# An Antibody Fv on the Arginine and Leucine Face of a Bacterial Deacetylase

## The site and the starting antibody

An arginine stands out at this site: a long, positively charged side chain on a helix, with leucines close by. It belongs to a bacterial O-acetyl-ADP-ribose deacetylase, an enzyme that removes the acetyl group from O-acetyl-ADP-ribose. The binder was an antibody Fv, a paired heavy and light variable domain. All structures and all binding outcomes described here were computed by a prediction model; none was measured in the laboratory.

Target sequence: MLEACRRLGGCPTGEARLTEGYLLPARYVIHTVGPVWQGGDCGEPALLAACYRNSLALAARQGVASIAFPAISCGVYGYPLEAACALAVTTLRHWLSGCDHPLLEVRLVAFDALALRAYQRALEA

Starting heavy and light chains: VH: QVHLVQSGAEVKEPGSSVTVSCKASGGTFRNSRFSWVRQAPGQGLEWMGGILLVLDIVTSAQRFQGRVTFTADESTTTVYMDLSSLRSDDTAVYYCARKELDIGELITIILAGPMESWGQGTLVTVSS VL: EIVMTQSPATLSLSSGERATLSCRASRSVNSYLAWYQQKPGQAPRLLIYDASKRATGFSARFAGSGSGTEFTLTISSLQSEDSAIYYCQQLPRPRSLTFGQGTKVEIK

In silico complex, binder last:
Amino acid sequence: MLEACRRLGGCPTGEARLTEGYLLPARYVIHTVGPVWQGGDCGEPALLAACYRNSLALAARQGVASIAFPAISCGVYGYPLEAACALAVTTLRHWLSGCDHPLLEVRLVAFDALALRAYQRALEA
Amino acid sequence: QVHLVQSGAEVKEPGSSVTVSCKASGGTFRNSRFSWVRQAPGQGLEWMGGILLVLDIVTSAQRFQGRVTFTADESTTTVYMDLSSLRSDDTAVYYCARKELDIGELITIILAGPMESWGQGTLVTVSS
Amino acid sequence: EIVMTQSPATLSLSSGERATLSCRASRSVNSYLAWYQQKPGQAPRLLIYDASKRATGFSARFAGSGSGTEFTLTISSLQSEDSAIYYCQQLPRPRSLTFGQGTKVEIK
């Protein structure tokens, strides 16, 4: 996991890199670096959306059928949870409707009940 | 638990339009992918497209683009297929089918999957 | 895009025999393949999903196998109620779900 990431070199914010899953249950691991929240005026929303788009593009190029996302940037990086979940859902909606892709399943993994409710509200909007 | 009940048979003139409705019961309506499949007499199954409600994504098979529209009414838990500019080779039984999403402890959005529940079918006859 | 080809077109067997139905994809579909059973005058029923997992309500006499481009549905000890048309369907392209043309199974 971390070893494979080091062999790929660094990953700029908003970009994504793909490695094999090695000992993980997933077939592949996609590494993406989300923005650190600095108030919203430093391009953080665009960079977060790029994390989702670039990860989806890598998964589609690899021909995988399923992908799972954590709440990118919502932990130590401080991105406001409601806004991040809304952005994730909006980005998924736009990307998945705009091209032919091999994905059959997308999972949004909520680390707690607040994140789960934030995703649910975003899906209902 | 999940049931799909379709509107009744229709006889149509060439050049007209038809709307087939499919009322869903059971499960959570918005947590579903609905698909439409038709079958001409003596022929196989033909996927027409459908709607993924949770993301509001509508997909039409290329051969029907420009002629088919898929819509949903959440207040009546009903999905609709509208097919326009009817021709005699549109005579077929039209099926709706449903795949429910797994919304338990994880948010899992099923973009494609097997058609688990089927309506009874609606015969549309286009007179020549 | 992905063409699904089934063979044979018709399989006419005696009760109790083993039926073998083939489905070939023009490109790999990995294990994302479904089989449906359709009896005359009825809607299709999901029989097999993920190439080999049997849907609820079907006997263990039905078994699916294969991956990539070659898939097989086997009915061990054919019963009269198994007389139907069987369709395979590829699933890895959510914008283009295609069916095979069907294999009719008859009891002679």

Numbering runs sequentially along each chain. The arginine is target Arg93. Near it lie target Leu96 and Ser97 on a helix, Leu123 and Glu124 on another, and a strand running from Glu105 to Leu108. In the starting model, heavy CDR-H3 lay along this strand, with backbone hydrogen bonds from heavy Ile107, Ile109 and Leu111 to target Leu108, Val106 and Leu104. Heavy CDR-H2 covered the helices, while the light chain reached the loop around target His101. The starting design served as the first baseline.

## CDR-H2 and the core of CDR-H3

Trial 1 combined heavy V54A in CDR-H2 with heavy L111K in CDR-H3. Predicted binding was reduced, and the baseline stayed as it was. Heavy Val54 had packed on target Leu123, and heavy Leu111 had sat among target Leu96, Leu103, Leu104 and Val106. Neither replacement was placed reliably by the model. A likely reason is that lysine's charge was poorly suited to so greasy a pocket, although the loss of bulk at position 54 was not tested separately.

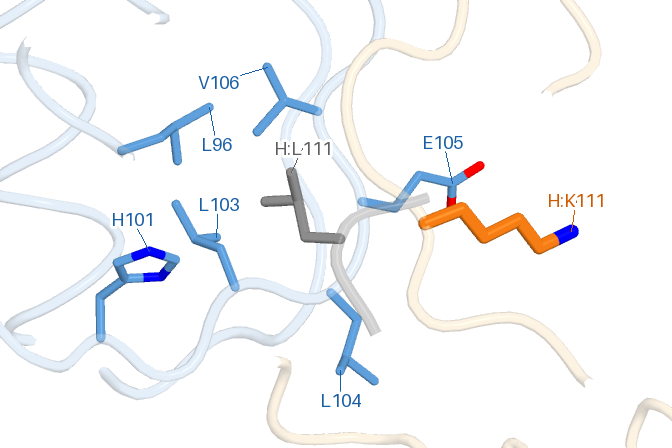
Heavy L111K, with the old side chain in gray, the new one in orange, and target Leu96, His101, Leu103, Leu104, Glu105 and Val106 in blue. Here and below, any dashes link polar atoms that lie close in one sampled model; some don't hold up in repeat predictions, and the text doesn't count them.

Trial 2 paired heavy L55V in CDR-H2 with light P92T in CDR-L3. The pair ranked worse than the baseline in the predictions and was not kept. The backbone of heavy Leu55 had formed a hydrogen bond to target Arg93, while light Pro92 had made only slight contact with target His101, Pro102 and Leu104. Neither new residue had a dependable position, so the contacts give no clear reason for the decline.

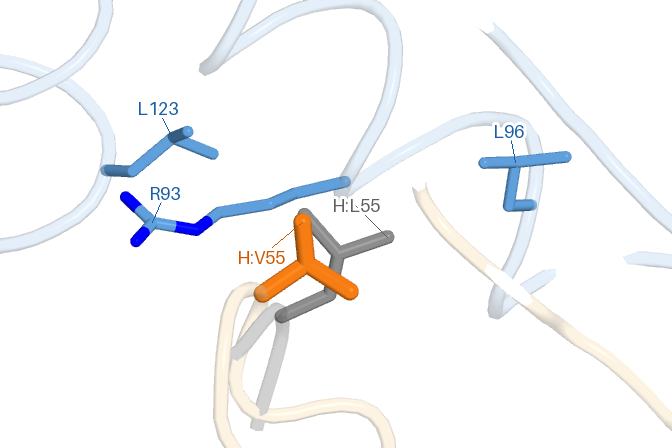
Heavy L55V beside target Arg93, Leu96 and Leu123.

Trial 3 joined heavy I107M in CDR-H3 to light R93H in CDR-L3. Predicted binding was essentially unchanged, and the baseline was retained. Methionine kept the full set of contacts made by isoleucine: the backbone pairing with target Leu108 and the packing against target Leu108, Leu116, Tyr119, Gln120 and Leu123. Both side chains are hydrophobic and of similar size, which probably explains the tolerance. Light Arg93 had touched target Asp100, His101 and Pro102 only lightly, and histidine held no lasting contact.

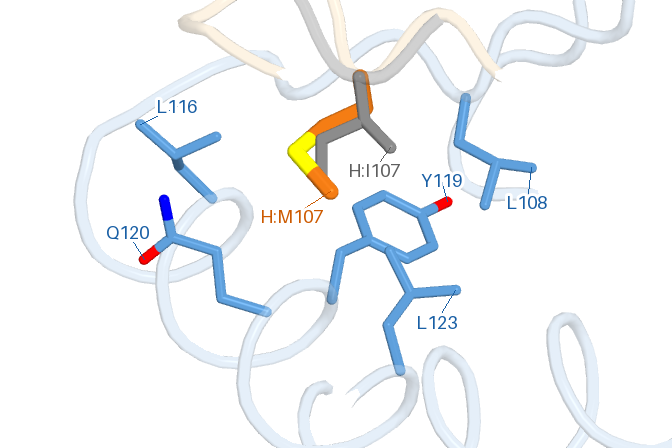
Heavy I107M with target Leu108, Leu116, Tyr119, Gln120 and Leu123.

## The strand edge and the light-chain loop

Trial 4 brought together heavy L106E in CDR-H3 and light R95S in CDR-L3. The predicted effect was positive, and the double variant became the new baseline. Heavy Leu106 had made no stable contact with the target; glutamate packed on target Arg107 and Val109 and formed a salt bridge with Arg107. This pairing of opposite charges plausibly contributed. In the light chain, the arginine side chain had bonded to the backbone of target Ser97, whereas serine only grazed target Asp100. Heavy Ile110 also lost its packing on target Glu105. The share owed to each substitution remains unknown.

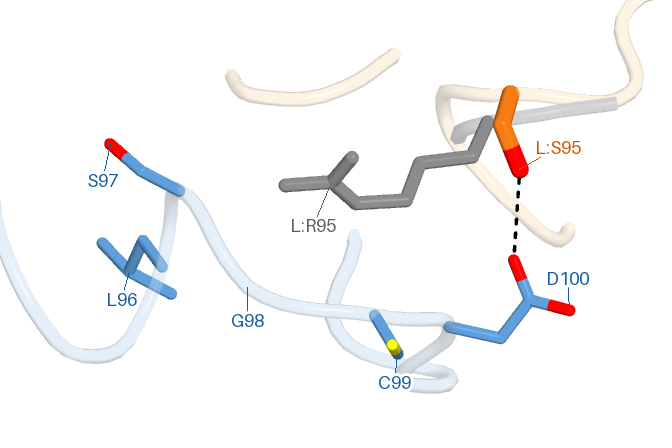
Light R95S near target Leu96, Ser97, Gly98, Cys99 and Asp100.

Trial 5 introduced heavy I110T in CDR-H3 and light P92V in CDR-L3. Together they were predicted to stabilize the complex and were carried forward. At the substituted positions little changed: heavy residue 110 still brushed target Leu104 and Glu105, and light residue 92 still brushed Leu104. The larger differences lay elsewhere. The side chain of heavy Arg30 now bonded to the backbone of target Ala125, and heavy Asp56 formed a salt bridge with target Arg93. Light Pro94 moved its packing from target His101 to Leu104, while heavy Ala112 lost a backbone bond to Leu104. Threonine's polarity may suit the neighborhood of Glu105 better than isoleucine, but the local contacts do not establish this.

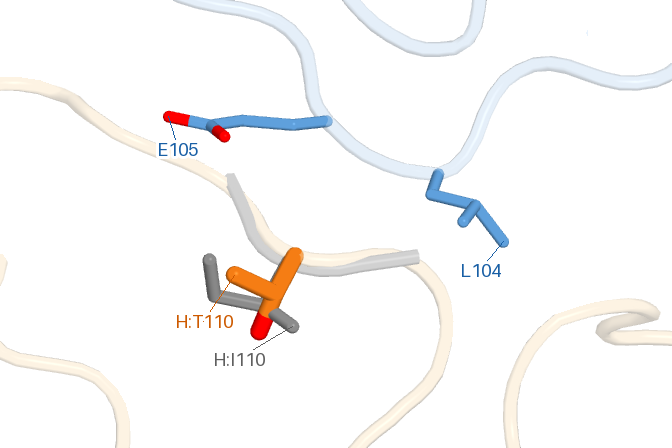
Heavy I110T beside target Leu104 and Glu105.

Trial 6 changed two neighbors in CDR-H3, heavy L111I and heavy A112L. The pair ranked far lower in the predictions, leaving the baseline in place. Isoleucine preserved the packing of Leu111 on target Leu96, Leu103 and Leu104 and its backbone pairing with Leu104. Leucine 112 even gained packing and a backbone bond at Leu104, where alanine had barely made contact. The direct contacts therefore do not explain the large drop. The added bulk at position 112 may have disturbed the fit, since heavy Arg30 lost its bond to target Ala125 and light Pro94 its packing on Leu104.

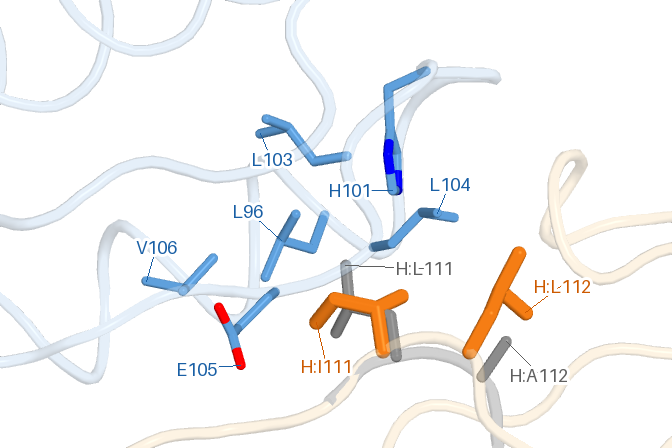
Heavy L111I and heavy A112L with target Leu96, His101, Leu103, Leu104, Glu105 and Val106.

## The charged corner and its neighbors

Trial 7 tested heavy R30Q in CDR-H1 with light L91E in CDR-L3. Predicted binding was reduced, and the substitutions were set aside. Although heavy Arg30 lay near the like charge of target Arg93, its side chain also bonded to the backbone of target Leu123 and Ala125 and packed on Glu124. Glutamine kept none of these contacts, and the salt bridge between heavy Asp56 and target Arg93 disappeared as well. Losing a positive charge beside Glu124 offers a reasonable partial explanation. Light residue 91 touched target Leu104 only faintly before and after, so its contribution is unclear.

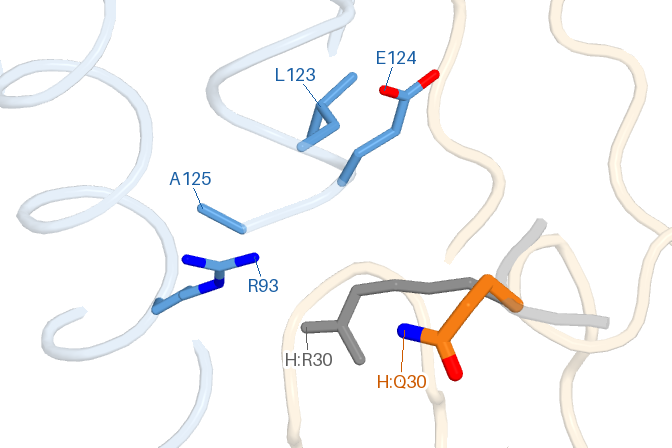
Heavy R30Q near target Arg93, Leu123, Glu124 and Ala125.

Trial 8 placed two valines in CDR-H3, heavy T108V and heavy I109V. This variant ranked worse by prediction, and the baseline did not change. Valine 108 kept the packing on target Glu105 and added Arg107, while valine 109 preserved the backbone pairing with target Val106. Nothing in these contacts accounts for the loss.

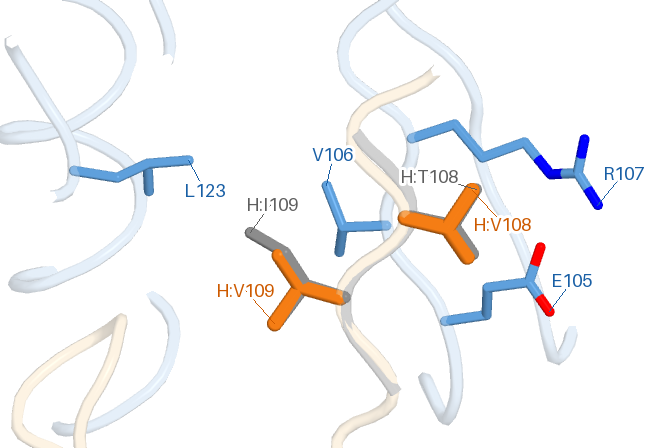
Heavy T108V and heavy I109V with target Glu105, Val106, Arg107 and Leu123.

Trial 9 combined heavy D56S in CDR-H2 with heavy I109V in CDR-H3. The substitutions were predicted to destabilize the complex strongly, and neither was adopted. Heavy Asp56 had formed a salt bridge with target Arg93; serine made only light contact there. Losing the negative charge opposite an arginine is a plausible contributor. Valine 109 again kept its backbone pairing with target Val106, but its presence prevents the whole decline from being assigned to position 56. Heavy Arg30 exchanged its bond at target Ala125 for one at Glu124, and light Pro94 gained packing on His101.

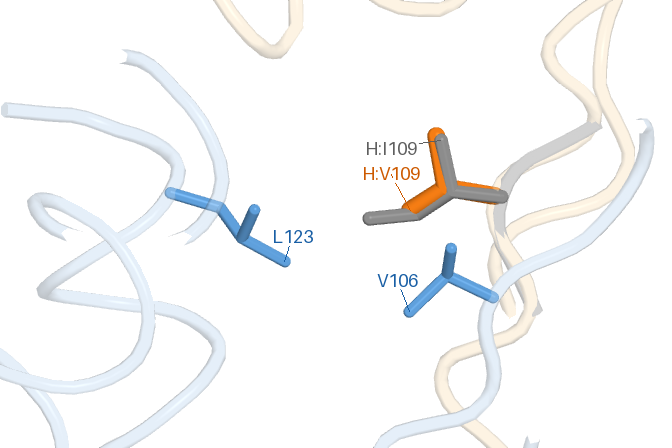
Heavy I109V beside target Val106 and Leu123.

Trial 10 altered CDR-H2 twice, through heavy L55S and heavy I57L. Its predicted rank fell far below that of the baseline, which was kept. Serine 55 packed on target Arg93, Leu96 and Ser97, whereas leucine had packed on Arg93 alone. At position 57 the change ran the other way: isoleucine had packed on target Leu96 and Ser97, but leucine merely brushed Leu96. Heavy Arg30 and Val54 also lost contacts at target Leu123 and Glu124, while heavy Leu101 gained packing on Leu123. Leucine's different shape may have filled the space at 57 less well, although the pair leaves this unresolved.

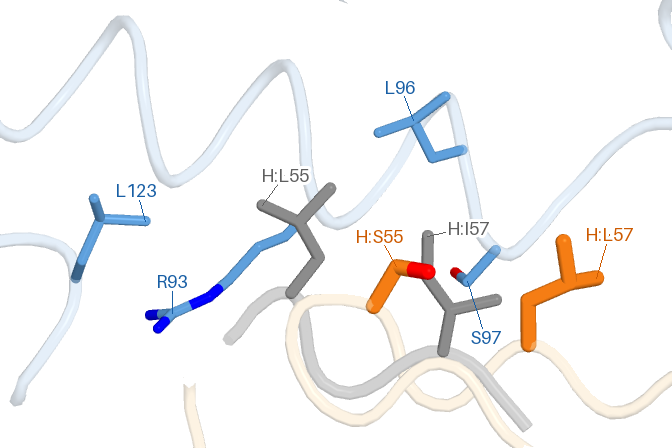
Heavy L55S and heavy I57L with target Arg93, Leu96, Ser97 and Leu123.

## The hydrophobic center and its borders

Trial 11 joined heavy I57T in CDR-H2 to heavy L111H in CDR-H3. The predicted effect was strongly negative, so the baseline stood. Isoleucine 57 had covered target Leu96 and Ser97, and leucine 111 had packed on target Leu96, Leu103 and Leu104. The model settled on no trustworthy position for either replacement. Both introduced polarity where hydrophobic side chains had met the target, a probable source of the loss.

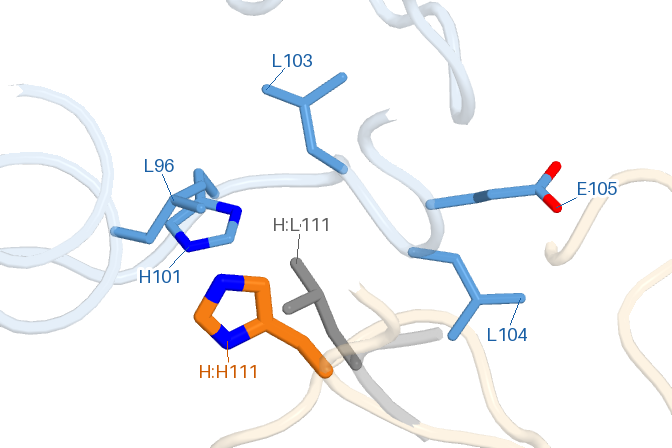
Heavy L111H near target Leu96, His101, Leu103, Leu104 and Glu105.

Trial 12 paired heavy I109T with heavy L111K, both in CDR-H3. Predicted binding was greatly reduced, and the pair was discarded. In the baseline, these residues had formed backbone pairs with target Val106 and Leu104, and leucine 111 had also packed among the leucines. Neither substituted residue was positioned with confidence. Lysine's charge again seems ill matched to that pocket, but threonine may have contributed.

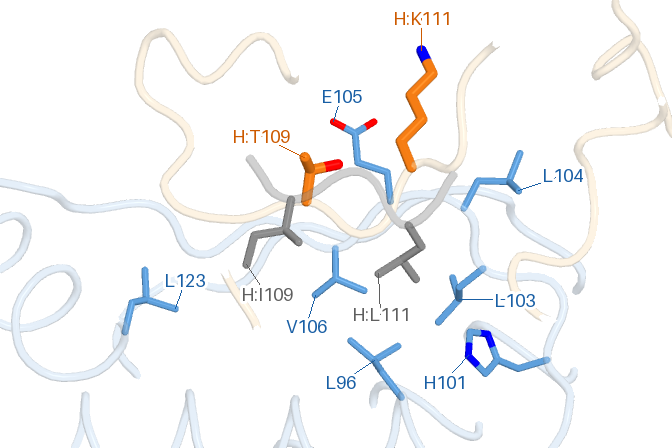
Heavy L111K and heavy I109T with target Leu96, His101, Leu103, Leu104, Glu105, Val106 and Leu123.

Trial 13 combined heavy I107S in CDR-H3 with light Y32R in CDR-L1. The result ranked far worse in the predictions, and the baseline was unchanged. Serine retained the backbone pairing with target Leu108 but lost isoleucine's packing on target Leu108, Leu116 and Leu123. A small, polar side chain probably could not replace that hydrophobic cover. Light residue 32 packed on target Leu104 both as tyrosine and as arginine, so the contacts reveal no separate penalty there.

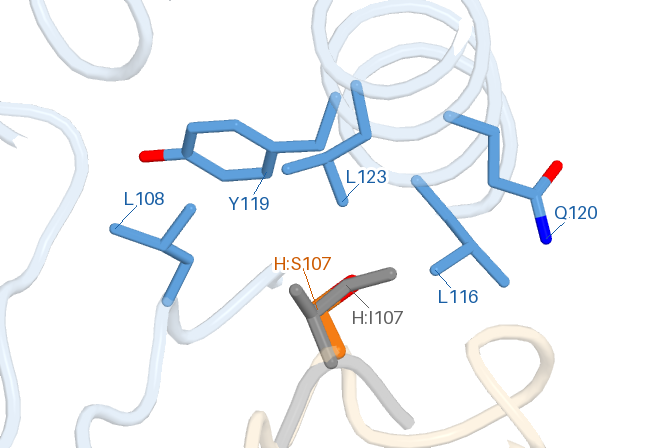
Heavy I107S with target Leu108, Leu116, Tyr119, Gln120 and Leu123.

Trial 14 tested heavy I57A in CDR-H2 together with light L91Y in CDR-L3. The pair was predicted to weaken the complex and was not carried forward. Alanine lost isoleucine's packing on target Leu96 and Ser97, most simply because it is too small. Light residue 91 stayed at the margin of target Leu104, while light Arg93 gained packing on target Pro102.

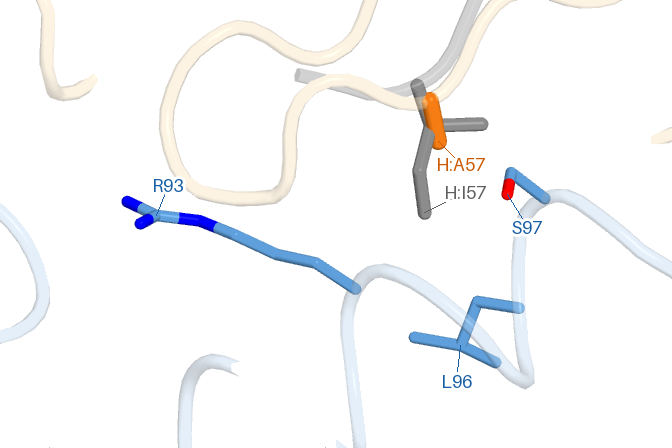
Heavy I57A beside target Arg93, Leu96 and Ser97.

Trial 15 put heavy I103V and heavy L111K into CDR-H3. Predicted binding fell sharply, and the baseline remained. Heavy Ile103 had made only light contact with target Gln120 and Leu123, whereas heavy Leu111 had packed on target Leu96, Leu103 and Leu104. The model gave neither new residue a firm position. A charge at the greasy position 111 is the likelier problem, though the pair does not prove it.

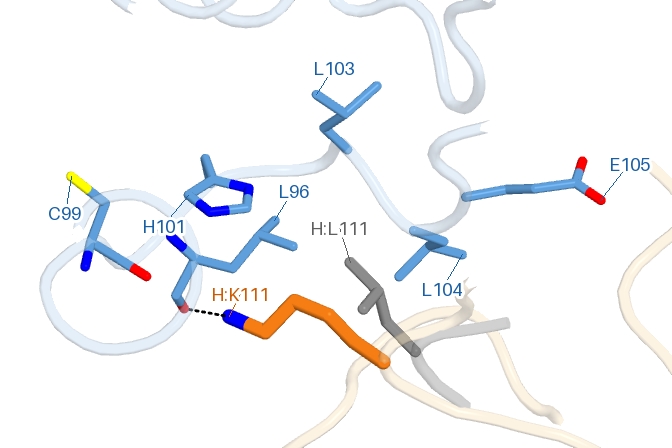
Heavy L111K near target Leu96, Cys99, His101, Leu103, Leu104 and Glu105.

Trial 16 combined heavy T108I in CDR-H3 with light L91I in CDR-L3. The variant ranked better in the predictions and replaced the baseline. Isoleucine 108 packed on target Glu105 and Arg107, whereas threonine had reached only Glu105. Its larger hydrophobic surface may have helped, but valine 108 had made the same two contacts in a weaker-ranked pair, so contact alone is not a sufficient explanation. Light residue 91 still barely met target Leu104. Nearby, light Arg93 gained packing on target Pro102, and light Pro94 on His101 and Leu103.

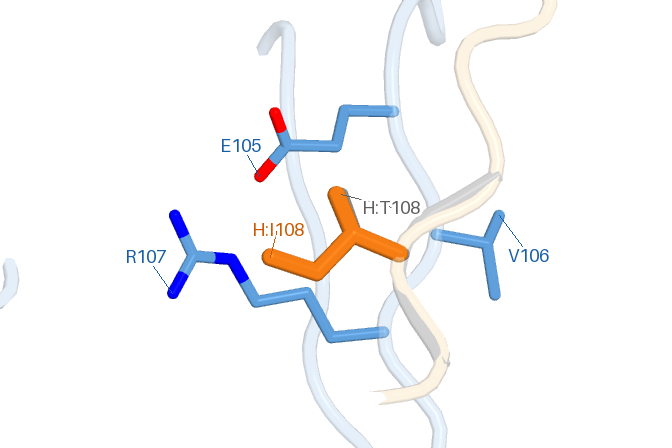
Heavy T108I with target Glu105, Val106 and Arg107.

## The final complex and what the site favors

The design from trial 16 was the overall best, with a predicted rank far above that of the starting antibody. It carried heavy L106E, T108I and I110T and light L91I, P92V and R95S.

Final heavy and light chains: VH: QVHLVQSGAEVKEPGSSVTVSCKASGGTFRNSRFSWVRQAPGQGLEWMGGILLVLDIVTSAQRFQGRVTFTADESTTTVYMDLSSLRSDDTAVYYCARKELDIGEEIIITLAGPMESWGQGTLVTVSS VL: EIVMTQSPATLSLSSGERATLSCRASRSVNSYLAWYQQKPGQAPRLLIYDASKRATGFSARFAGSGSGTEFTLTISSLQSEDSAIYYCQQIVRPSSLTFGQGTKVEIK

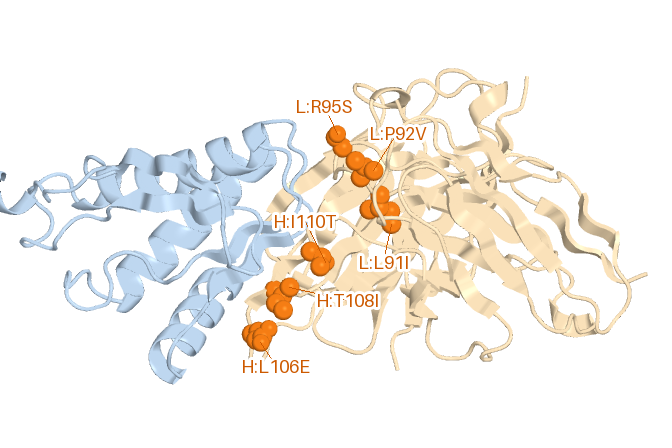
The whole final complex, with the target in pale blue, the binder in pale orange, and the side chains that differ from the start as orange spheres.

The predictions favored a hydrophobic center framed by matched charges. At heavy 111, leucine suited the pocket of target Leu96, Leu103 and Leu104. Lysine and histidine there always accompanied losses, and isoleucine failed alongside A112L, though no trial tested position 111 alone. Heavy 107 called for a sizeable hydrophobic residue: isoleucine and methionine ranked alike, while serine appeared in a much weaker pair. Isoleucine was also favored at heavy 57, where leucine, threonine and alanine all belonged to losing pairs, and at heavy 109, where valine and threonine did. Leucine at heavy 55 outlasted valine and serine, again only in paired tests.

Around this center, heavy Asp56 answered target Arg93, and heavy Arg30 held the end of the helix near Glu124. Keeping both charges is the prudent reading. Glutamate at heavy 106 offered a partner for target Arg107, and isoleucine at heavy 108 was favored beside it, with its separate effect untested.

The light chain left more doubt. Valine at 92, isoleucine at 91 and serine at 95 all arrived in improved pairs, yet none was isolated. In the final model, light Ser95 formed a hydrogen bond with target Asp100 and light Arg93 a salt bridge with it, suggesting that polar or positive side chains suit that loop. Overall, the predictions advise against placing charge or polarity in the leucine pocket, trimming the hydrophobic residues that cover it, or removing the charges that face target Arg93 and Glu124.